The starting design is a 94-residue minibinder modelled against an SprT-like domain-containing protein from Vibrio.

Target sequence: MDIELSYKAKQVMVDCISLAQQAFKRSFPIPSITFNVRGKAAGKAYLQLNQIRLNPILFRENPQAFLEEVIPHEVAHLITYQVYGRVRPHGKEWRGGMGT

Starting binder: MSKAELRRRILSTLENEFGKYIRERGVSVEEFADMVTAVLYKNRRESPYYIADMLQNAVERMIEKPEYITDFFDIALIAMFAAYGFEPFQIVEY

Predicted structure:
């Protein structure tokens, strides 16, 4: 995994968390991030683990799209889960789930 | 919970919810259940992050086609949460 891209991904994630802490006036745990997704998905948010996993192949092919869209989108799901929790049992819970 | 009961719960979820998917990809549901059970039971006192890493590693060793690995990892997490009576595991894909 490219060290520069990994660092940038963590920076975007931390920035998203900082913005959420300001907006909601509460702390949020910093998620973990890994680069071990394969296949067609660009990334996945594992809500109960507070973890984001990214597809490093797709990330390398289009770094800007990941930094600007994929990572913020996945962090937003982690934040939504922290704020609203498990209050939507009929929501998208796994496998190909759409955003909240 | 005993290892035998854990296996029973893991196998039940895998068969009922993912049995067709697993078999269509050439994987034995019982062998996958055995692997998941072994990882969970061996690591039952470890953190969720450590267990997830161990599951990822075990899936990578068992699943030959790289494009299937992430789906099988997700299935293992879902089966684990169901076996322990936790609310359903939530994964959001981009």
């Amino acid at each position: 995994m490219d060290i520069e891209l990994s660092y940038k991904a963590k920076q975007v994630m931390v920035d998203c968390i900082s913005l959420a802490q300001q907006a909601f006036k509460r702390s949020f745990p910093i998620p973990s991030i890994t680069f071990n997704v394969r296949g067609k998905a660009a990334g996945k948010a594992y809500l109960q683990l507070n973890q984001i996993r990214l597809n490093p192949i797709l990330f390398r092919e289009n770094p800007q799209a990941f930094l600007e869209e994929v990572i913020p989108h996945e962090v937003a799901h982690l934040i939504t889960y922290q704020v609203y929790g498990r209050v939507r049992p009929h929501g998208k819970e796994w496998r190909g789930g759409m955003g909240t | 919970m005993s290892k035998a009961e854990l296996r029973r719960r893991i196998l039940s979820t895998l068969e009922n919810e993912f049995g067709k998917y697993i078999r269509e990809r050439g994987v034995s549901v019982e062998e996958f259940a055995d692997m998941v059970t072994a990882v969970l039971y061996k690591n039952r006192r470890e953190s969720p992050y450590y267990i997830a890493d161990m599951l990822q590693n075990a899936v990578e060793r068992m699943i030959e086609k790289p494009e299937y690995i992430t789906d099988f990892f997700d299935i293992a997490l879902i089966a684990m949460f169901a076996a322990y009576g936790f609310e359903p595991f939530q994964i959001v894909e981009y």

Every structure and binding outcome here is predicted by computation, and none has been measured.

The binder rests its fourth helix on the target, with Phe73 and Leu77 against target Tyr46, and Asp71 and Asp74 in salt bridges with target Lys44. A loop then leads into the binder's tail, Gln90 to Tyr94, which pairs backbone to backbone with a target strand.

In round 1, introducing Y94W lowers the predicted affinity. The binder's terminal Tyr94 lies against target Glu69, Val70 and His73 and hydrogen bonds to Glu69. Tryptophan keeps the backbone bonds but trades Glu69 for a contact with target Ala42, which suggests that the tyrosine hydroxyl matters.

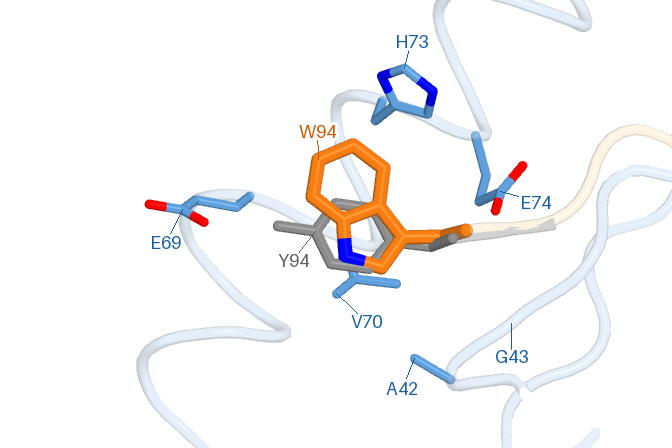
Y94W beside target Glu69, Val70 and His73, with the old side chain gray, the new one orange and target residues blue. These views use one predicted model apiece and draw its polar contacts as dashes; the discussion ignores those that don't recur across predictions.

Once F89K is made in round 2, the binder is expected to grip far more loosely than the running best, still the starting design. Binder Phe89 reaches from the loop to target Tyr46, Gln48 and Leu49. The lysine variant cannot be placed reliably, but a charge probably suits this largely nonpolar patch poorly.

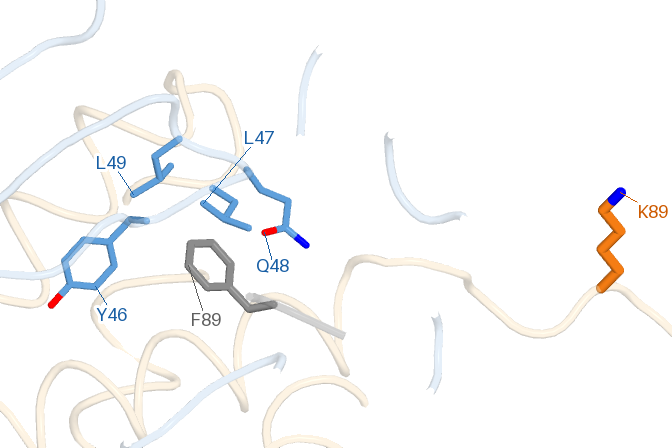
F89K laid onto the earlier pose, with target Tyr46, Leu47, Gln48 and Leu49.

Carrying F81A in round 3, the design is predicted to bind worse. Phe81, in the binder's fourth helix, leans on target Gln48, whereas alanine makes no lasting contact. Binder Phe89 also leaves target Tyr46, so the ring at position 81 may help support the loop.

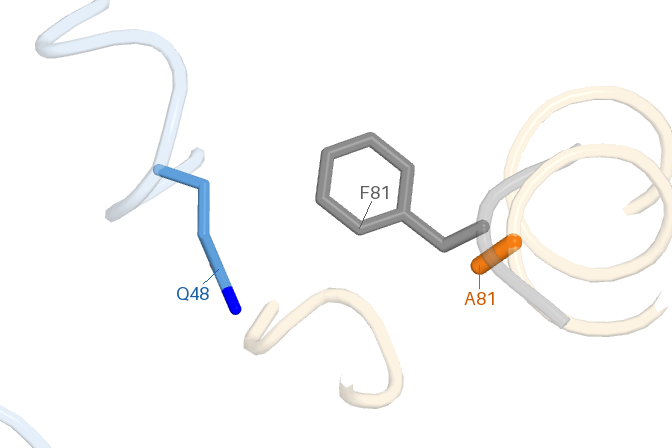
F81A with target Gln48.

In round 4, our model estimates that Y21E boosts binding, and it joins the running best. Neither residue at this first-helix position touches the target steadily. Elsewhere, binder Pro48, Met80 and Phe81 gain contact with target Trp94, while binder Tyr94 loses a backbone bond to target Ala42. The benefit therefore appears indirect.

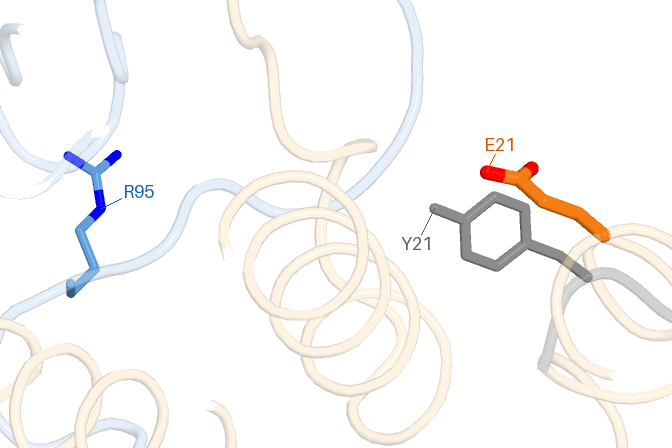
Y21E with target Arg95.

Introducing F86E in round 5 decreases the computed affinity. In the binder's loop, Phe86 lies across target Lys92, Trp94 and Met98, and glutamate retains only Trp94. A carboxylate is probably a poor substitute for a broad hydrophobic face.

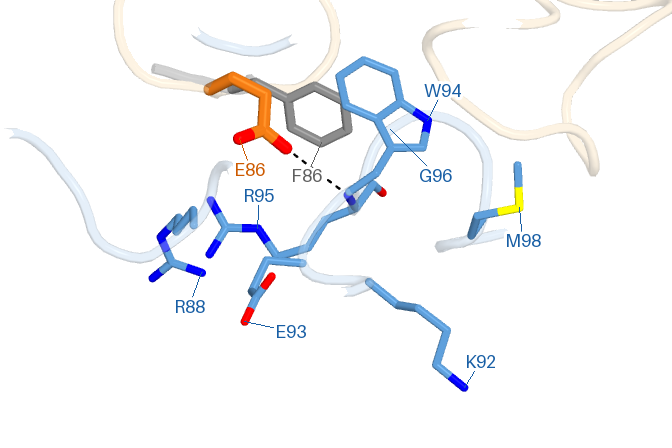
F86E near target Lys92, Trp94 and Met98.

With F86D in round 6, the predicted grip is far looser. Aspartate gives up all of the phenylalanine's contacts and only grazes target Arg95, while binder Pro48 and Met80 come off target Trp94. New polar bonds from binder Glu87 to target Tyr81 and Arg86 do not compensate. Being shorter than glutamate, aspartate presumably offers even less surface for packing.

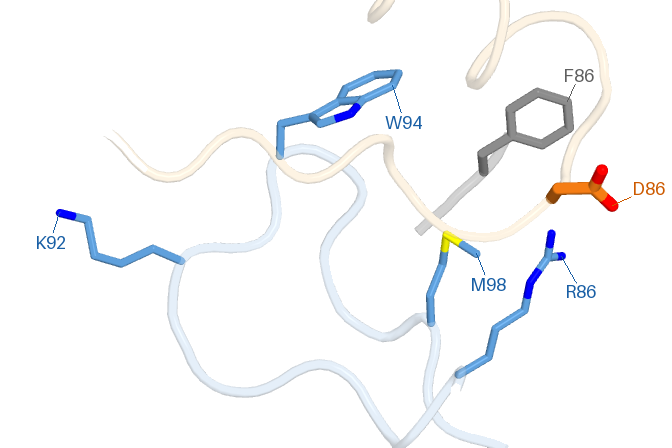
F86D with target Arg86, Lys92, Trp94 and Met98.

Carrying E93D in round 7, the design is expected to bind worse than the running best. Glu93, in the binder's strand, rests on target Ala41 and Lys44. Aspartate forms a salt bridge with that lysine but loses the alanine, and the pose shifts. Binder Asp71 loses its own bridge to the lysine, and binder Pro48 and Met80 leave target Trp94. A new salt bridge has to be weighed against what is lost around it.

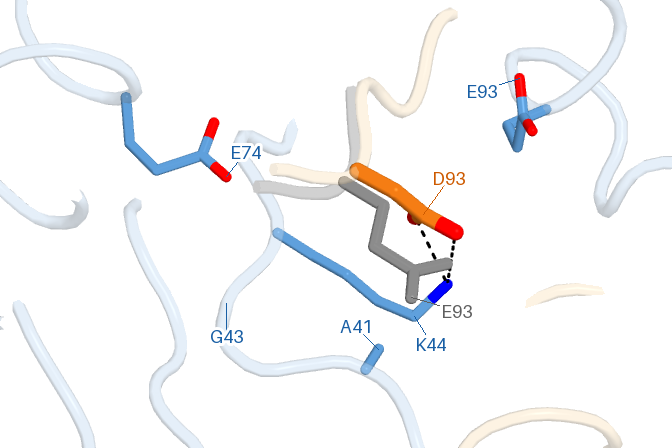
E93D near target Ala41 and Lys44, with the old binder laid onto the new pose.

Round 8 tries Y94W on the Y21E background, and our model estimates that it greatly diminishes binding. This time the tryptophan touches target Glu69, but the hydrogen bond is again missing. The binder shifts, and its Pro48, Met80 and Phe81 part from target Trp94, which may explain the larger penalty.

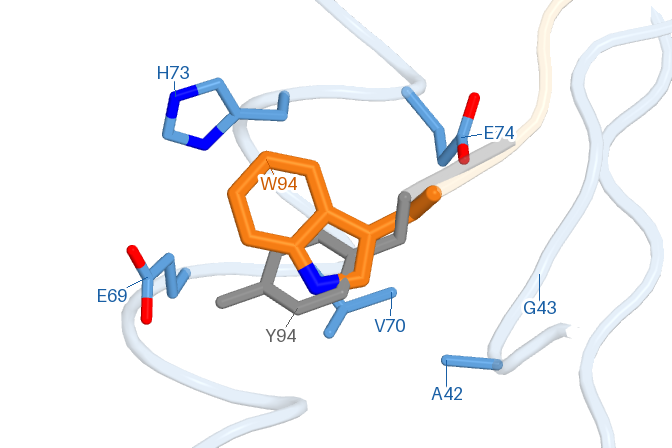
Y94W with target Ala42, Glu69, Val70 and His73.

Introducing V92Y in round 9 leaves the predicted affinity about the same, and it is not kept. Like valine, tyrosine at this strand position pairs its backbone with target Ala45 and lies against target Leu47 and His77. The site seems to have room to spare.

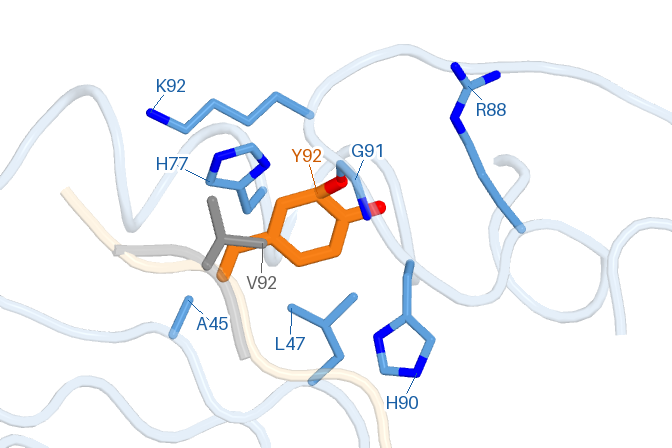
V92Y beside target Ala45, Leu47 and His77.

Once V92E is made in round 10, the binder is expected to grip about as tightly as the running best, so valine stays. Glutamate preserves the same backbone bond and packing partners. When such different side chains perform alike, the backbone is probably doing much of the work.

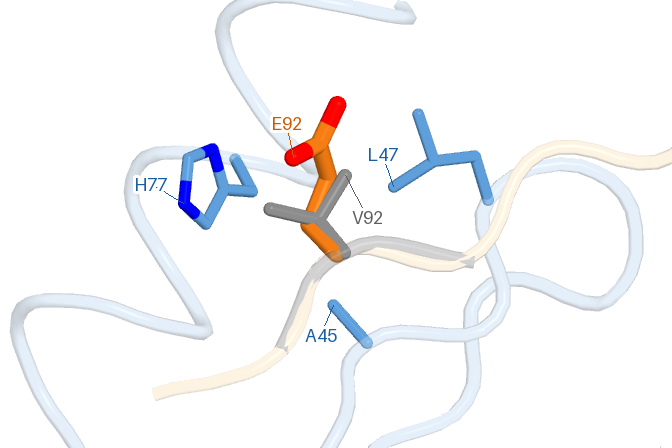
V92E beside target Ala45, Leu47 and His77.

Carrying Q90I in round 11, the design is predicted to bind worse. Isoleucine, just before the binder's strand, keeps glutamine's backbone bonds to target Leu47 and Gln48 and adds packing against Gln48, so the local contacts do not explain the result. The cost may lie earlier in the loop, where binder Phe86 loses target Lys92 and binder Glu87 loses its packing against target Gly91.

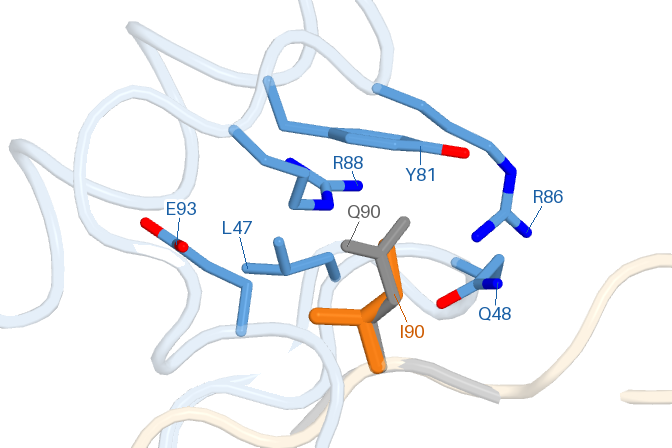
Q90I near target Leu47 and Gln48, with the old binder laid onto the new pose.

In round 12, our model estimates that Y94L sharply weakens binding. Leucine still meets target Val70 and His73, but it loses target Glu69 entirely, along with the backbone bond to target Gly43. The pose shifts, and binder Pro48, Met80 and Phe81 again leave target Trp94. Hydrophobic bulk alone appears insufficient at the terminus.

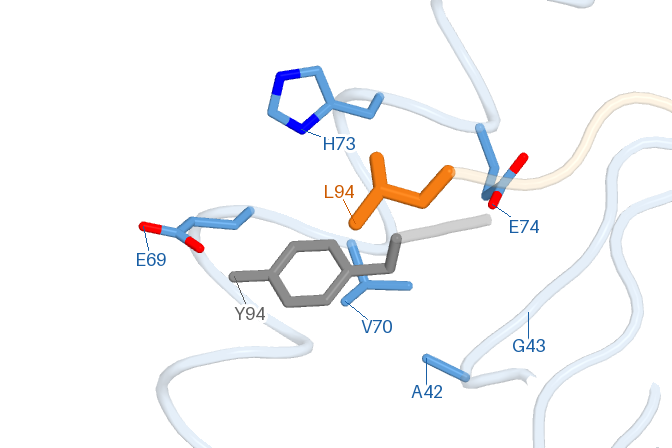
Y94L with target Gly43, Glu69, Val70 and His73.

Introducing F81Y in round 13 raises the predicted affinity, making Y21E+F81Y the running best. The ring stays against target Gln48, a contact alanine could not hold. In this structure it no longer meets target Trp94, and binder Met80 and Phe86 also lose contacts, so packing does not account for the gain. The hydroxyl may simply suit a partly polar site.

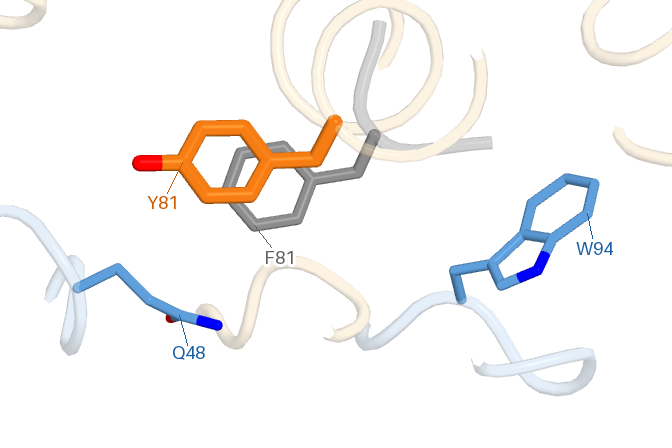
F81Y with target Gln48 and Trp94.

With P88Y in round 14, the binder is expected to grip far more loosely. Its loop residue Pro88 touches target Trp94 and hydrogen bonds through its backbone to target Gln48. Tyrosine instead meets target Arg86 and Arg95, while binder Glu87 and Phe89 form new backbone bonds to target Gly96 and Trp94. Proline's rigid ring may hold the loop in a more favorable shape.

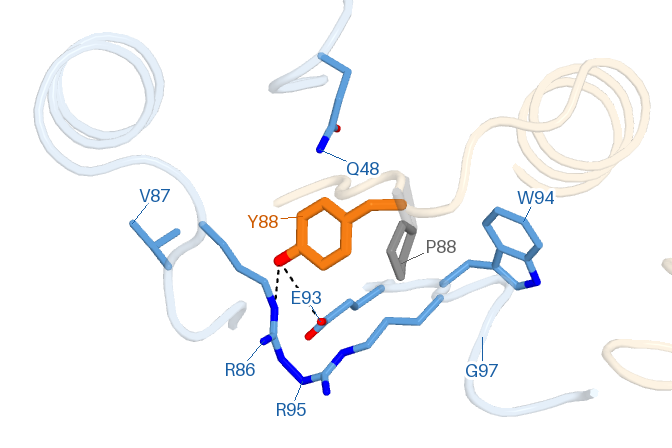
P88Y with target Gln48, Arg86, Trp94 and Arg95.

Carrying Y49Q in round 15, the design is predicted to bind better, and the running best becomes Y21E+F81Y+Y49Q. Both side chains reach from the third helix to target Leu49. With glutamine, binder Asp53, one turn along, gains a salt bridge to target Arg53, perhaps because the slimmer residue lets the helix settle differently.

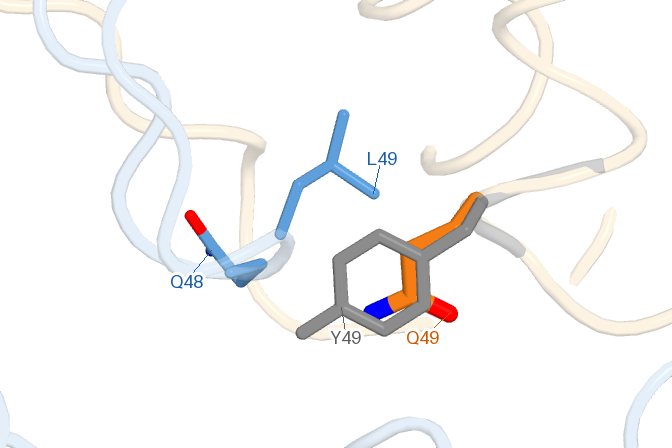
Y49Q near target Gln48 and Leu49, with the old binder laid onto the new pose.

In round 16, our model estimates that F86M makes little difference to binding, so phenylalanine stays. Binder Phe86 now rests on target Lys92, Glu93 and Trp94, and methionine keeps these and adds target Met98. Set beside the acidic variants, this suggests that the position needs nonpolar bulk but can do without a ring.

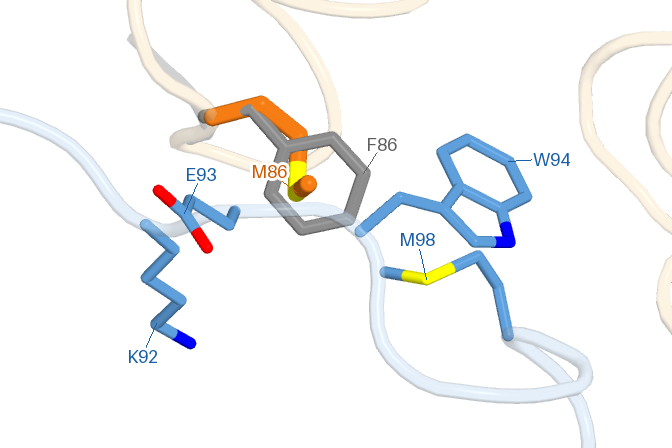
F86M with target Lys92, Glu93, Trp94 and Met98.

Introducing E67R in round 17 leaves the computed affinity essentially unchanged, and it is not carried forward. Either side chain, on the binder's fourth helix, only brushes target Arg38 and Gly39. The position is probably too peripheral for a charge reversal to matter.

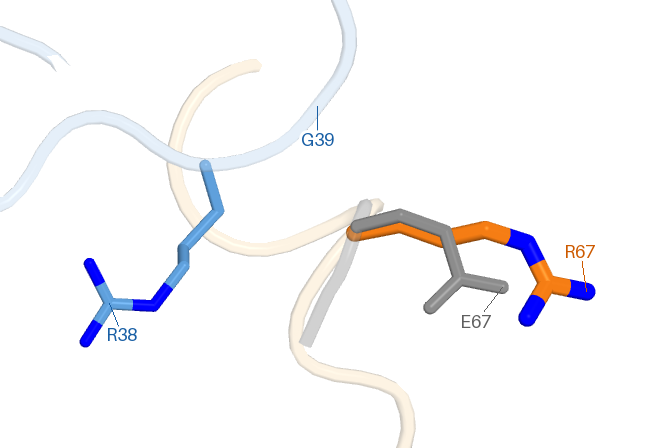
E67R with target Arg38 and Gly39.

The best design overall is Y21E+F81Y+Y49Q, which has a confidently modelled interface and is predicted to bind far better than the start.

Final binder: MSKAELRRRILSTLENEFGKEIRERGVSVEEFADMVTAVLYKNRRESPQYIADMLQNAVERMIEKPEYITDFFDIALIAMYAAYGFEPFQIVEY

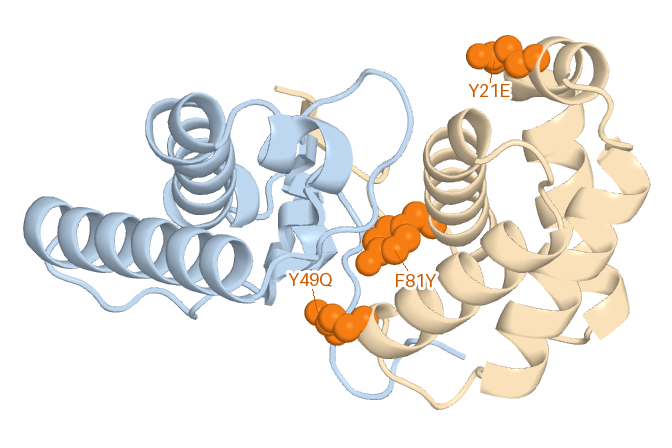
The final complex, with the target pale blue, the binder pale orange and the side chains changed by Y21E+F81Y+Y49Q as orange spheres.

Against this target, the predictions favor a binder whose tail pairs with the target strand from Gly43 to Leu47 and ends in Tyr94, with its ring against target Val70 and His73 and a hydrogen bond to target Glu69. In the binder's loop and strand they favor a large nonpolar residue at 86, proline at 88, phenylalanine at 89, glutamine at 90 and glutamate at 93. On its helices they favor tyrosine at 81, glutamine at 49 and, away from the interface, glutamate at 21.

In the final model, binder Pro48, Ile51, Met80, Tyr81, Tyr84 and Phe86 gather around target Trp94. Binder Phe73, Asp74 and Leu77 cover target Tyr46, though these positions were never varied. Binder positions 67 and 92 tolerate the changes tried. The predictions argue against an acid at 86, lysine at 89, removing the ring at 81, shortening Glu93, and replacing Pro88 or Tyr94, even when the substitute makes new contacts of its own.